# Nanobody edits against a PAS domain-containing protein

The target was a PAS domain-containing protein from unclassified Elusimicrobiota.

Target sequence, possibly a single domain: MIKNIQEYYRCILDNLTGGLVSVDLNGKVVYLNPMAGKILRLEADTCCTEMQYEKAFEAFPALKDVIRETIETGKCVRRAEISIMHANTPLVIGYSTMLVKNHEGTELGVTVIFQDISFVNKK

Starting nanobody (VHH), numbered sequentially along the chain: QVQLQESGGGLVQAGGSLRLSCAASGNTDSIAYTGWYRQAPGKERELVAGITSGGFILYADSVKGRFTISRDNAKNTVYLQMNSLKPEDTAVYYCAVLSWGDFEFEGYDEYWGQGTQVTVSS

Predicted structure:
Amino acid sequence: MIKNIQEYYRCILDNLTGGLVSVDLNGKVVYLNPMAGKILRLEADTCCTEMQYEKAFEAFPALKDVIRETIETGKCVRRAEISIMHANTPLVIGYSTMLVKNHEGTELGVTVIFQDISFVNKK
Amino acid sequence: QVQLQESGGGLVQAGGSLRLSCAASGNTDSIAYTGWYRQAPGKERELVAGITSGGFILYADSVKGRFTISRDNAKNTVYLQMNSLKPEDTAVYYCAVLSWGDFEFEGYDEYWGQGTQVTVSS
Repeated sequence: MIKNIQEYYRCILDNLTGGLVSVDLNGKVVYLNPMAGKILRLEADTCCTEMQYEKAFEAFPALKDVIRETIETGKCVRRAEISIMHANTPLVIGYSTMLVKNHEGTELGVTVIFQDISFVNKK
Repeated sequence: QVQLQESGGGLVQAGGSLRLSCAASGNTDSIAYTGWYRQAPGKERELVAGITSGGFILYADSVKGRFTISRDNAKNTVYLQMNSLKPEDTAVYYCAVLSWGDFEFEGYDEYWGQGTQVTVSS
């Protein structure tokens, strides 16, 4: 049975089939789920929480630009595309952005939800 | 909620050409990617070519320069023009689609066609 509701919420996020990155309004990474690590091909055991997103994603300039623009403008997008070159391997990422707000409507951060839409490795 | 119909397969001599079509129906506004895959007997399915809704195009190395993928948005149809066909191109060719779900945090749904046979005689 569920013993700790916060652990259960984390398990939900960890089991998402899409990648998820959340940063606060100061640009600090709050959460990155395992699927985000797989899609971005991060090294095993890479931990990005508590890092500034510019450093955490320095190899992914298009993703940094998406996060930066969302923080600065507060404007979100749905079903957009970016291409990323990582270690000479091209990826096409489909993504959506959202603001994270508390119950009072105060903005706390931004979240990017994304998928590898290259479909290259599907067998 | 996407249905796919492949057509255009058949028998052709080596060096010949075929054009495959993948017509999509249903909730086509949510399609993020359409791809062609092939599976020869006794082998695993492999990517041939793909195109995203934003127009990015991918090819397998084995078909670059010979095959061209294109899309007609008015007809909701993706084409694969196959030129300079070789006996090793013989396979069942499948169309596949990734479609956004209603809830973006849940990722994509996959849809597959039934396949169309391409046979290239030597």

All structures and outcomes below reflect a model's prediction of the interface, and none was measured at the bench.

Step 1. L98W, in CDR3, ranked lower than the starting design, which served as the first parent. Neither the parent nor the variant with the bulkier side chain had a reliable pose, so no contacts could explain the difference.

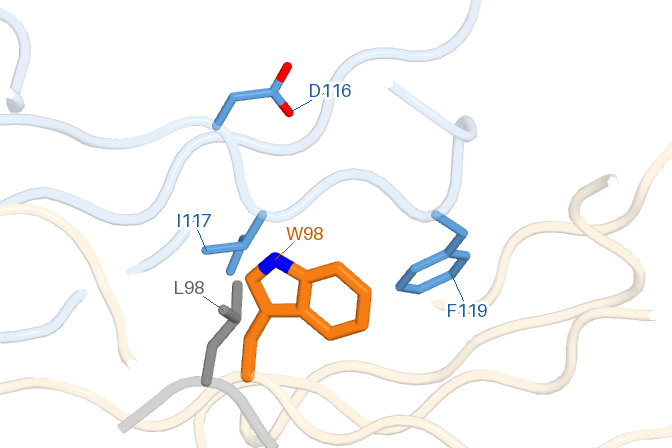
L98W near target Asp116, Ile117 and Phe119, with the old side chain in gray, the new one in orange and target residues in blue. Only one of the repeated predictions is pictured each time, with dashes for its possible hydrogen bonds; the discussion ignores those that don't recur across predictions.

Step 2. G101Q and F105W, both in CDR3, together underperformed in silico. The binder's placement remained uncertain with these larger side chains, and neither edit could be blamed individually.

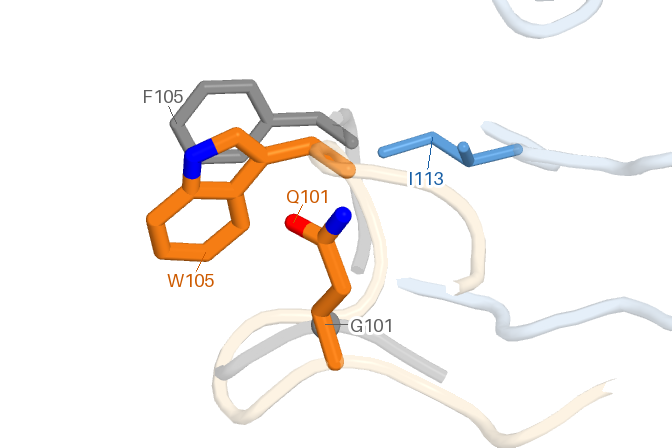
G101Q and F105W, with target Ile113.

Step 3. S53P in CDR2, paired with L98I in CDR3, was inferior by the score. Again the model settled on no binding mode, leaving the drop unexplained and the starting design as the parent.

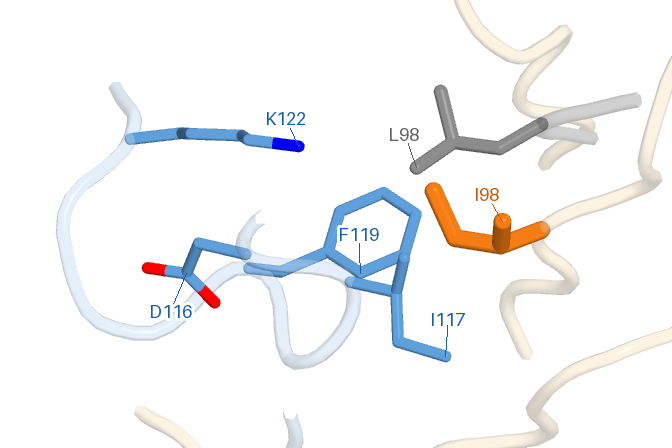
L98I beside target Asp116, Ile117, Phe119 and Lys122.

Step 4. Y33R, in CDR1, ranked far higher and became the parent. With Tyr33 there had been no dependable pose. Now Arg33 hydrogen-bonded to the backbone of target Ile117 and lay against Phe119 in the same loop. Its flexible side chain probably reached that backbone more readily than the rigid tyrosine ring, while also offering hydrocarbon surface to the phenylalanine.

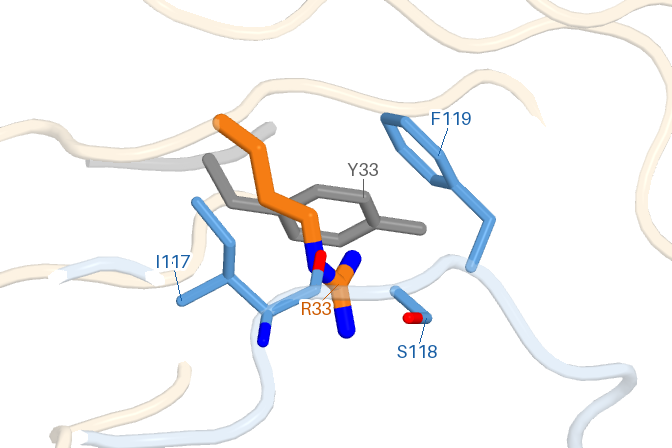
Y33R with target Ile117, Ser118 and Phe119.

Step 5. S30D, in CDR1, left predicted binding about the same and was not kept. Ser30 had only grazed Arg79 on a target strand, whereas Asp30 formed a salt bridge with it. Binder Arg33 added a hydrogen bond to the backbone of target Ser118, but binder Glu44 lost its salt bridge to target Lys123. The gains and the loss may have offset each other.

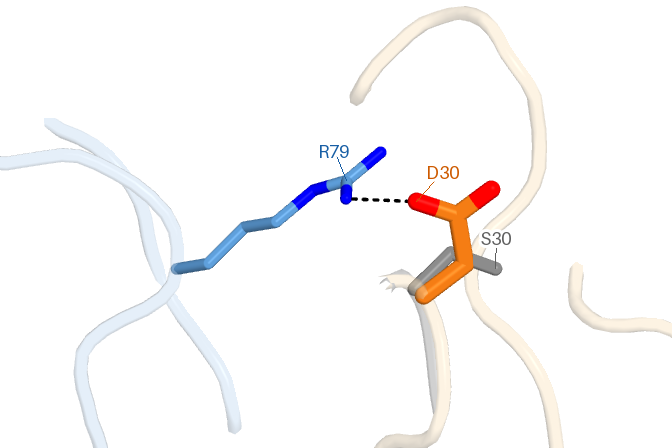
S30D and target Arg79.

Step 6. G54A, in CDR2, ranked level with the parent, which stayed. Ala54 preserved the glycine's backbone hydrogen bond to target Glu81 and added methyl packing against that residue. Binder Phe56 met target Ser83, while the bridge from binder Glu44 to target Lys123 disappeared. There seemed to be room for a side chain here, but little reward.

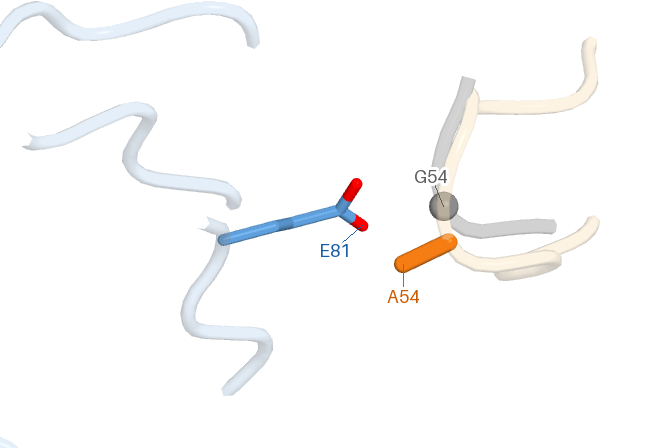
G54A next to target Glu81.

Step 7. With R33G, predicted binding was weaker. Gly33 lacked the arginine's hydrogen bond to the target's Ile117 backbone and made only glancing contact with Phe119. Binder Leu98 moved against target Phe119, but framework Tyr37 and Leu47 lost their contacts with target Lys122 and Asn121, respectively. The side chain at 33 appeared to help seat this whole target loop.

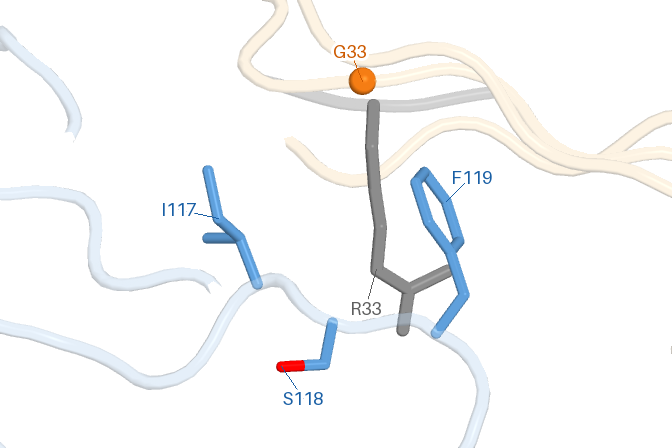
R33G facing target Ile117, Ser118 and Phe119.

Step 8. S30D, combined with Y108L in CDR3, outperformed the parent in silico, and both edits were carried forward. As in step 5, Asp30 paired with target Arg79, binder Arg33 reached the target's Ser118 backbone, and binder Glu44 let go of target Lys123. Leu108 rested against target Gln115, as Tyr108 had. Because S30D alone was neutral, the gain presumably came from the leucine or the combination. The smaller aliphatic side chain may have fitted better, although its contacts did not show why.

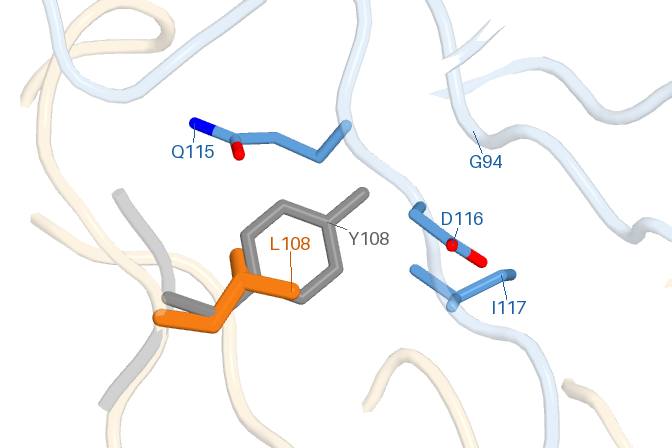
Y108L with target Gly94, Gln115, Asp116 and Ile117.

Step 9. A32D, in CDR1, ranked far lower. Ala32 had lightly brushed target Ile117, and with Asp32 the model could no longer place the binder reliably. A carboxylate beside that hydrophobic residue would be costly to strip of water, which may explain why so light a contact was so sensitive.

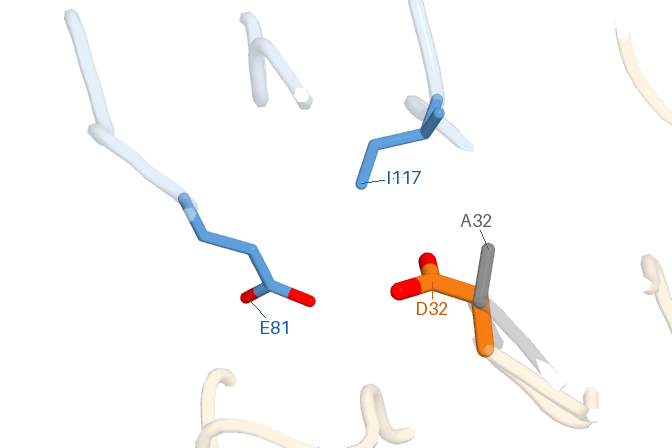
A32D with target Glu81 and Ile117.

Step 10. R33E was inferior to the parent by the score. Glu33 still packed against target Phe119 but lost the arginine's hydrogen bonds to the Ile117 and Ser118 backbone. New contacts from binder Tyr37 to target Val120 did not make up the deficit. A charged glutamate cannot donate hydrogen bonds to backbone carbonyls, the likely weakness here.

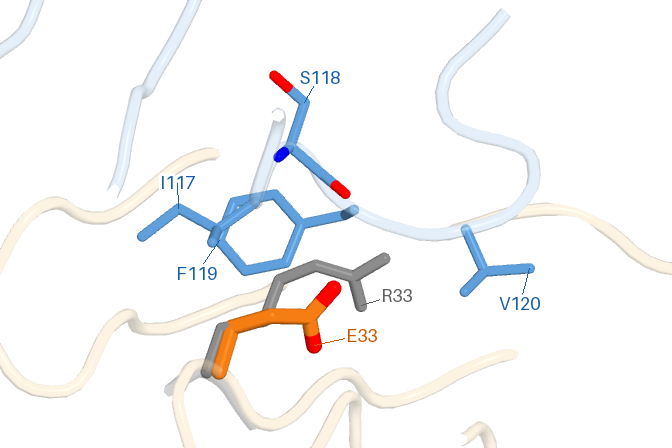
R33E alongside target Ile117, Ser118, Phe119 and Val120.

Step 11. R33N performed on a par with the parent in silico, and arginine was retained. Asn33 reproduced the hydrogen bonds to the target's Ile117 and Ser118 backbone, along with the packing on Phe119. The surrounding contacts shifted much as with glutamate. This suggested that position 33 needed a well-placed hydrogen-bond donor rather than a positive charge: arginine and asparagine supplied one, glycine and glutamate could not, and tyrosine's hydroxyl was perhaps out of position.

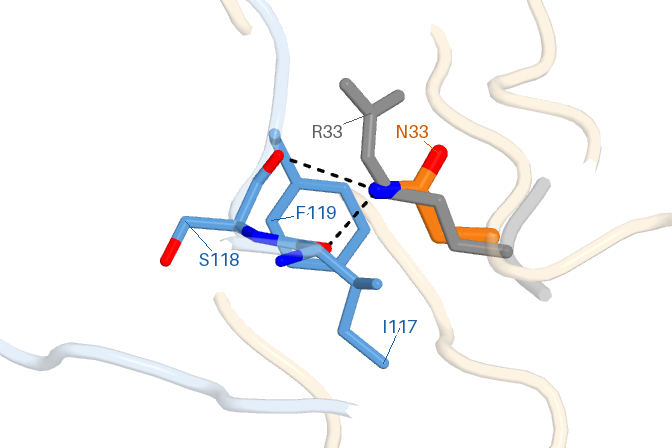
R33N with target Ile117, Ser118 and Phe119.

Step 12. D29S in CDR1 and G107R in CDR3 left the ranking essentially unchanged and were dropped. Binder residue 29 stayed at the fringe of target Arg79. Arg107 lost the glycine's backbone hydrogen bond to target Thr17, but binder Phe105 made one instead, and binder Glu44 regained its bridge to target Lys123. The contacts seemed to have been traded evenly.

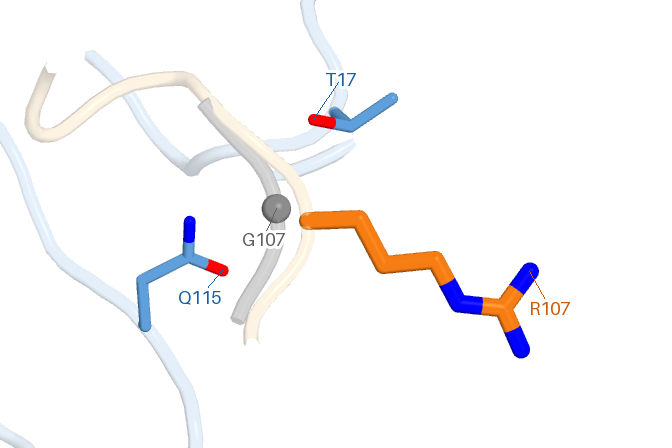
G107R near target Thr17 and Gln115.

Step 13. E104P, in CDR3, was superior by the score and gave the next parent. Glu104 had formed a salt bridge with target Arg78 and touched Ser96. Pro104 instead packed against target Ile113 and hydrogen-bonded through its backbone to Thr17. Binder Phe103 gained contact with target Gly18 and Ile113, and binder Trp100 with target Ile117. Backbone hydrogen bonds from binder Glu106 to target Gln115 and from binder Gly107 to target Thr17 were lost. Proline restricts the backbone and may have favored a loop shape whose hydrophobic packing outweighed those losses.

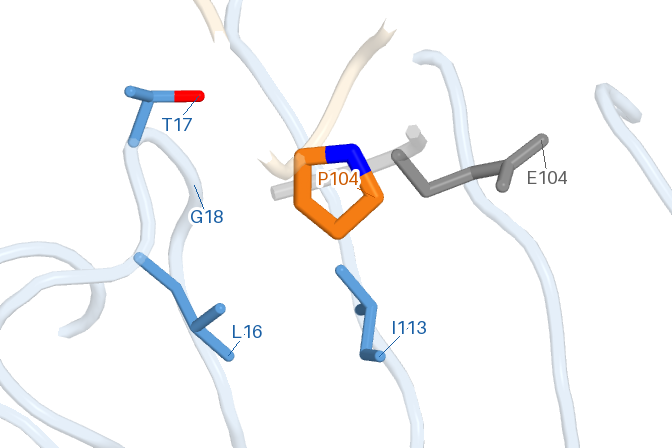
E104P with target Leu16, Thr17, Gly18 and Ile113, the old binder overlaid on the new pose.

Step 14. G54Q and L58I, both in CDR2, made no real difference to predicted binding and were not adopted. Gln54 kept the backbone hydrogen bond to target Glu81, added one from its side chain and packed against Ala80 and Glu81. Ile58 contacted target Phe119 just as Leu58 had. Binder Phe56 shifted from target Val92 toward Glu81 and Ser83. As with alanine, extra contact at 54 brought no evident benefit.

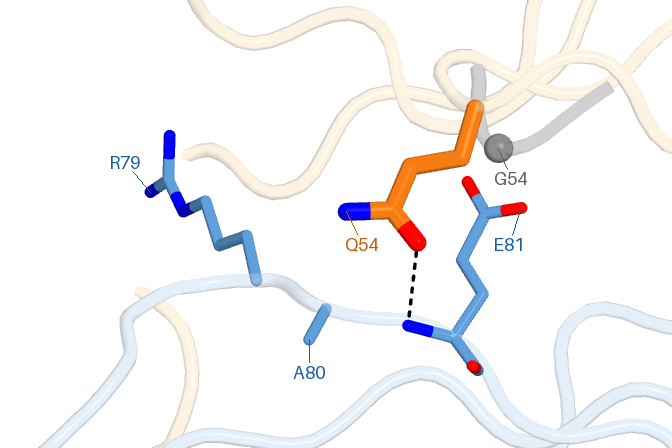
G54Q beside target Arg79, Ala80 and Glu81.

Step 15. F103L with E110D, both in CDR3, underperformed the parent in silico by a wide margin. Phe103 had lain against target Gly18, Ile113, Phe114 and Gln115, and Glu110 had formed a salt bridge with target Lys122. Neither replacement held a stable contact, and framework Tyr37 and Arg45 also came away from that lysine. Leucine may have been too small for the patch, or aspartate too short for the bridge; the paired edits could not separate these explanations.

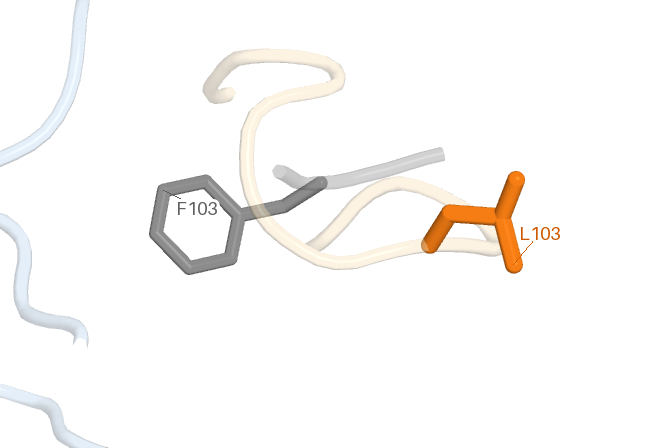
F103L, with the old binder overlaid on the new pose and no target residue near enough to draw.

Step 16. T34M, in CDR1, ranked about even with the parent and was not kept. Both threonine and methionine only skimmed target Phe119, suggesting that this position contributed little directly. New contacts from binder Asp30 to target Arg78 and from binder Tyr37 to target Val120 brought no clear gain.

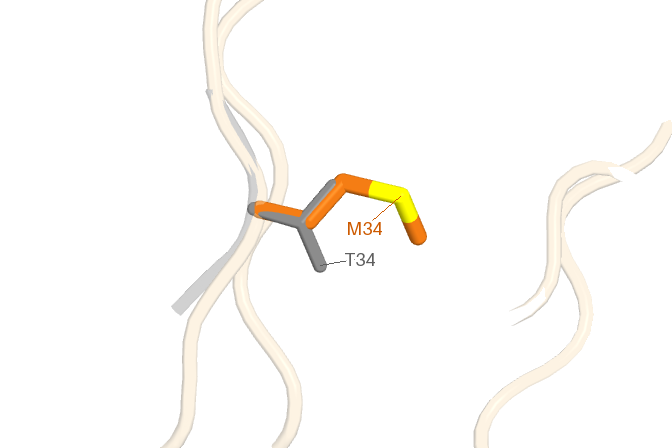
T34M, with no target residue close enough to show.

The best design overall came from step 13 and carried S30D, Y33R, E104P and Y108L. It ranked far higher than the start, and its interface was predicted with confidence.

Final sequence: QVQLQESGGGLVQAGGSLRLSCAASGNTDDIARTGWYRQAPGKERELVAGITSGGFILYADSVKGRFTISRDNAKNTVYLQMNSLKPEDTAVYYCAVLSWGDFPFEGLDEYWGQGTQVTVSS

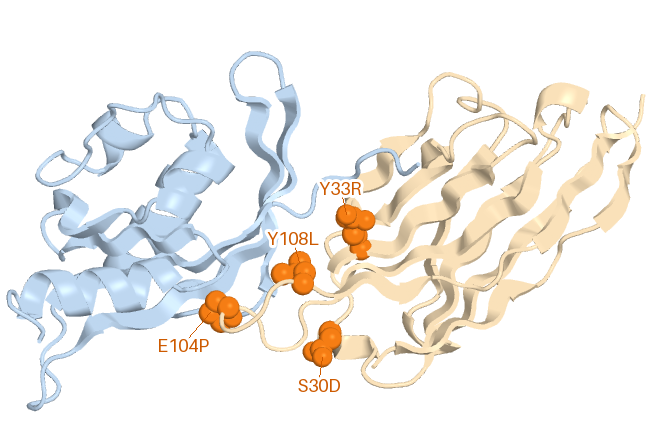
The final complex, with the target in pale blue, the binder in pale orange and side chains that differ from the start as orange spheres.

Against this target, the predictions favored a binder that held the loop from Ile117 to Lys122. Binder position 33 did best with arginine or asparagine, able to hydrogen-bond to that loop's backbone while packing on its Phe119. Binder Leu47 and Leu58 also met target Phe119, while binder Ala32, Leu98 and Trp100 gave target Ile117 nonpolar company. Target Lys122 was paired with binder Glu110 and flanked by framework Tyr37, Arg45 and Trp112.

The predictions also favored a CDR3 with Pro104 and aromatic Phe103 against target Ile113 and the Thr17–Gly18 loop. Leu108 beside target Gln115 helped in the company of Asp30, whose salt bridge to target Arg79 gave no gain alone. Binder position 54 contacted target Glu81 through its backbone and tolerated larger side chains without benefit. The changes to avoid, by these predictions, were aspartate at binder position 32, glycine, glutamate or the original tyrosine at 33, and shrinking Phe103 and Glu110 together.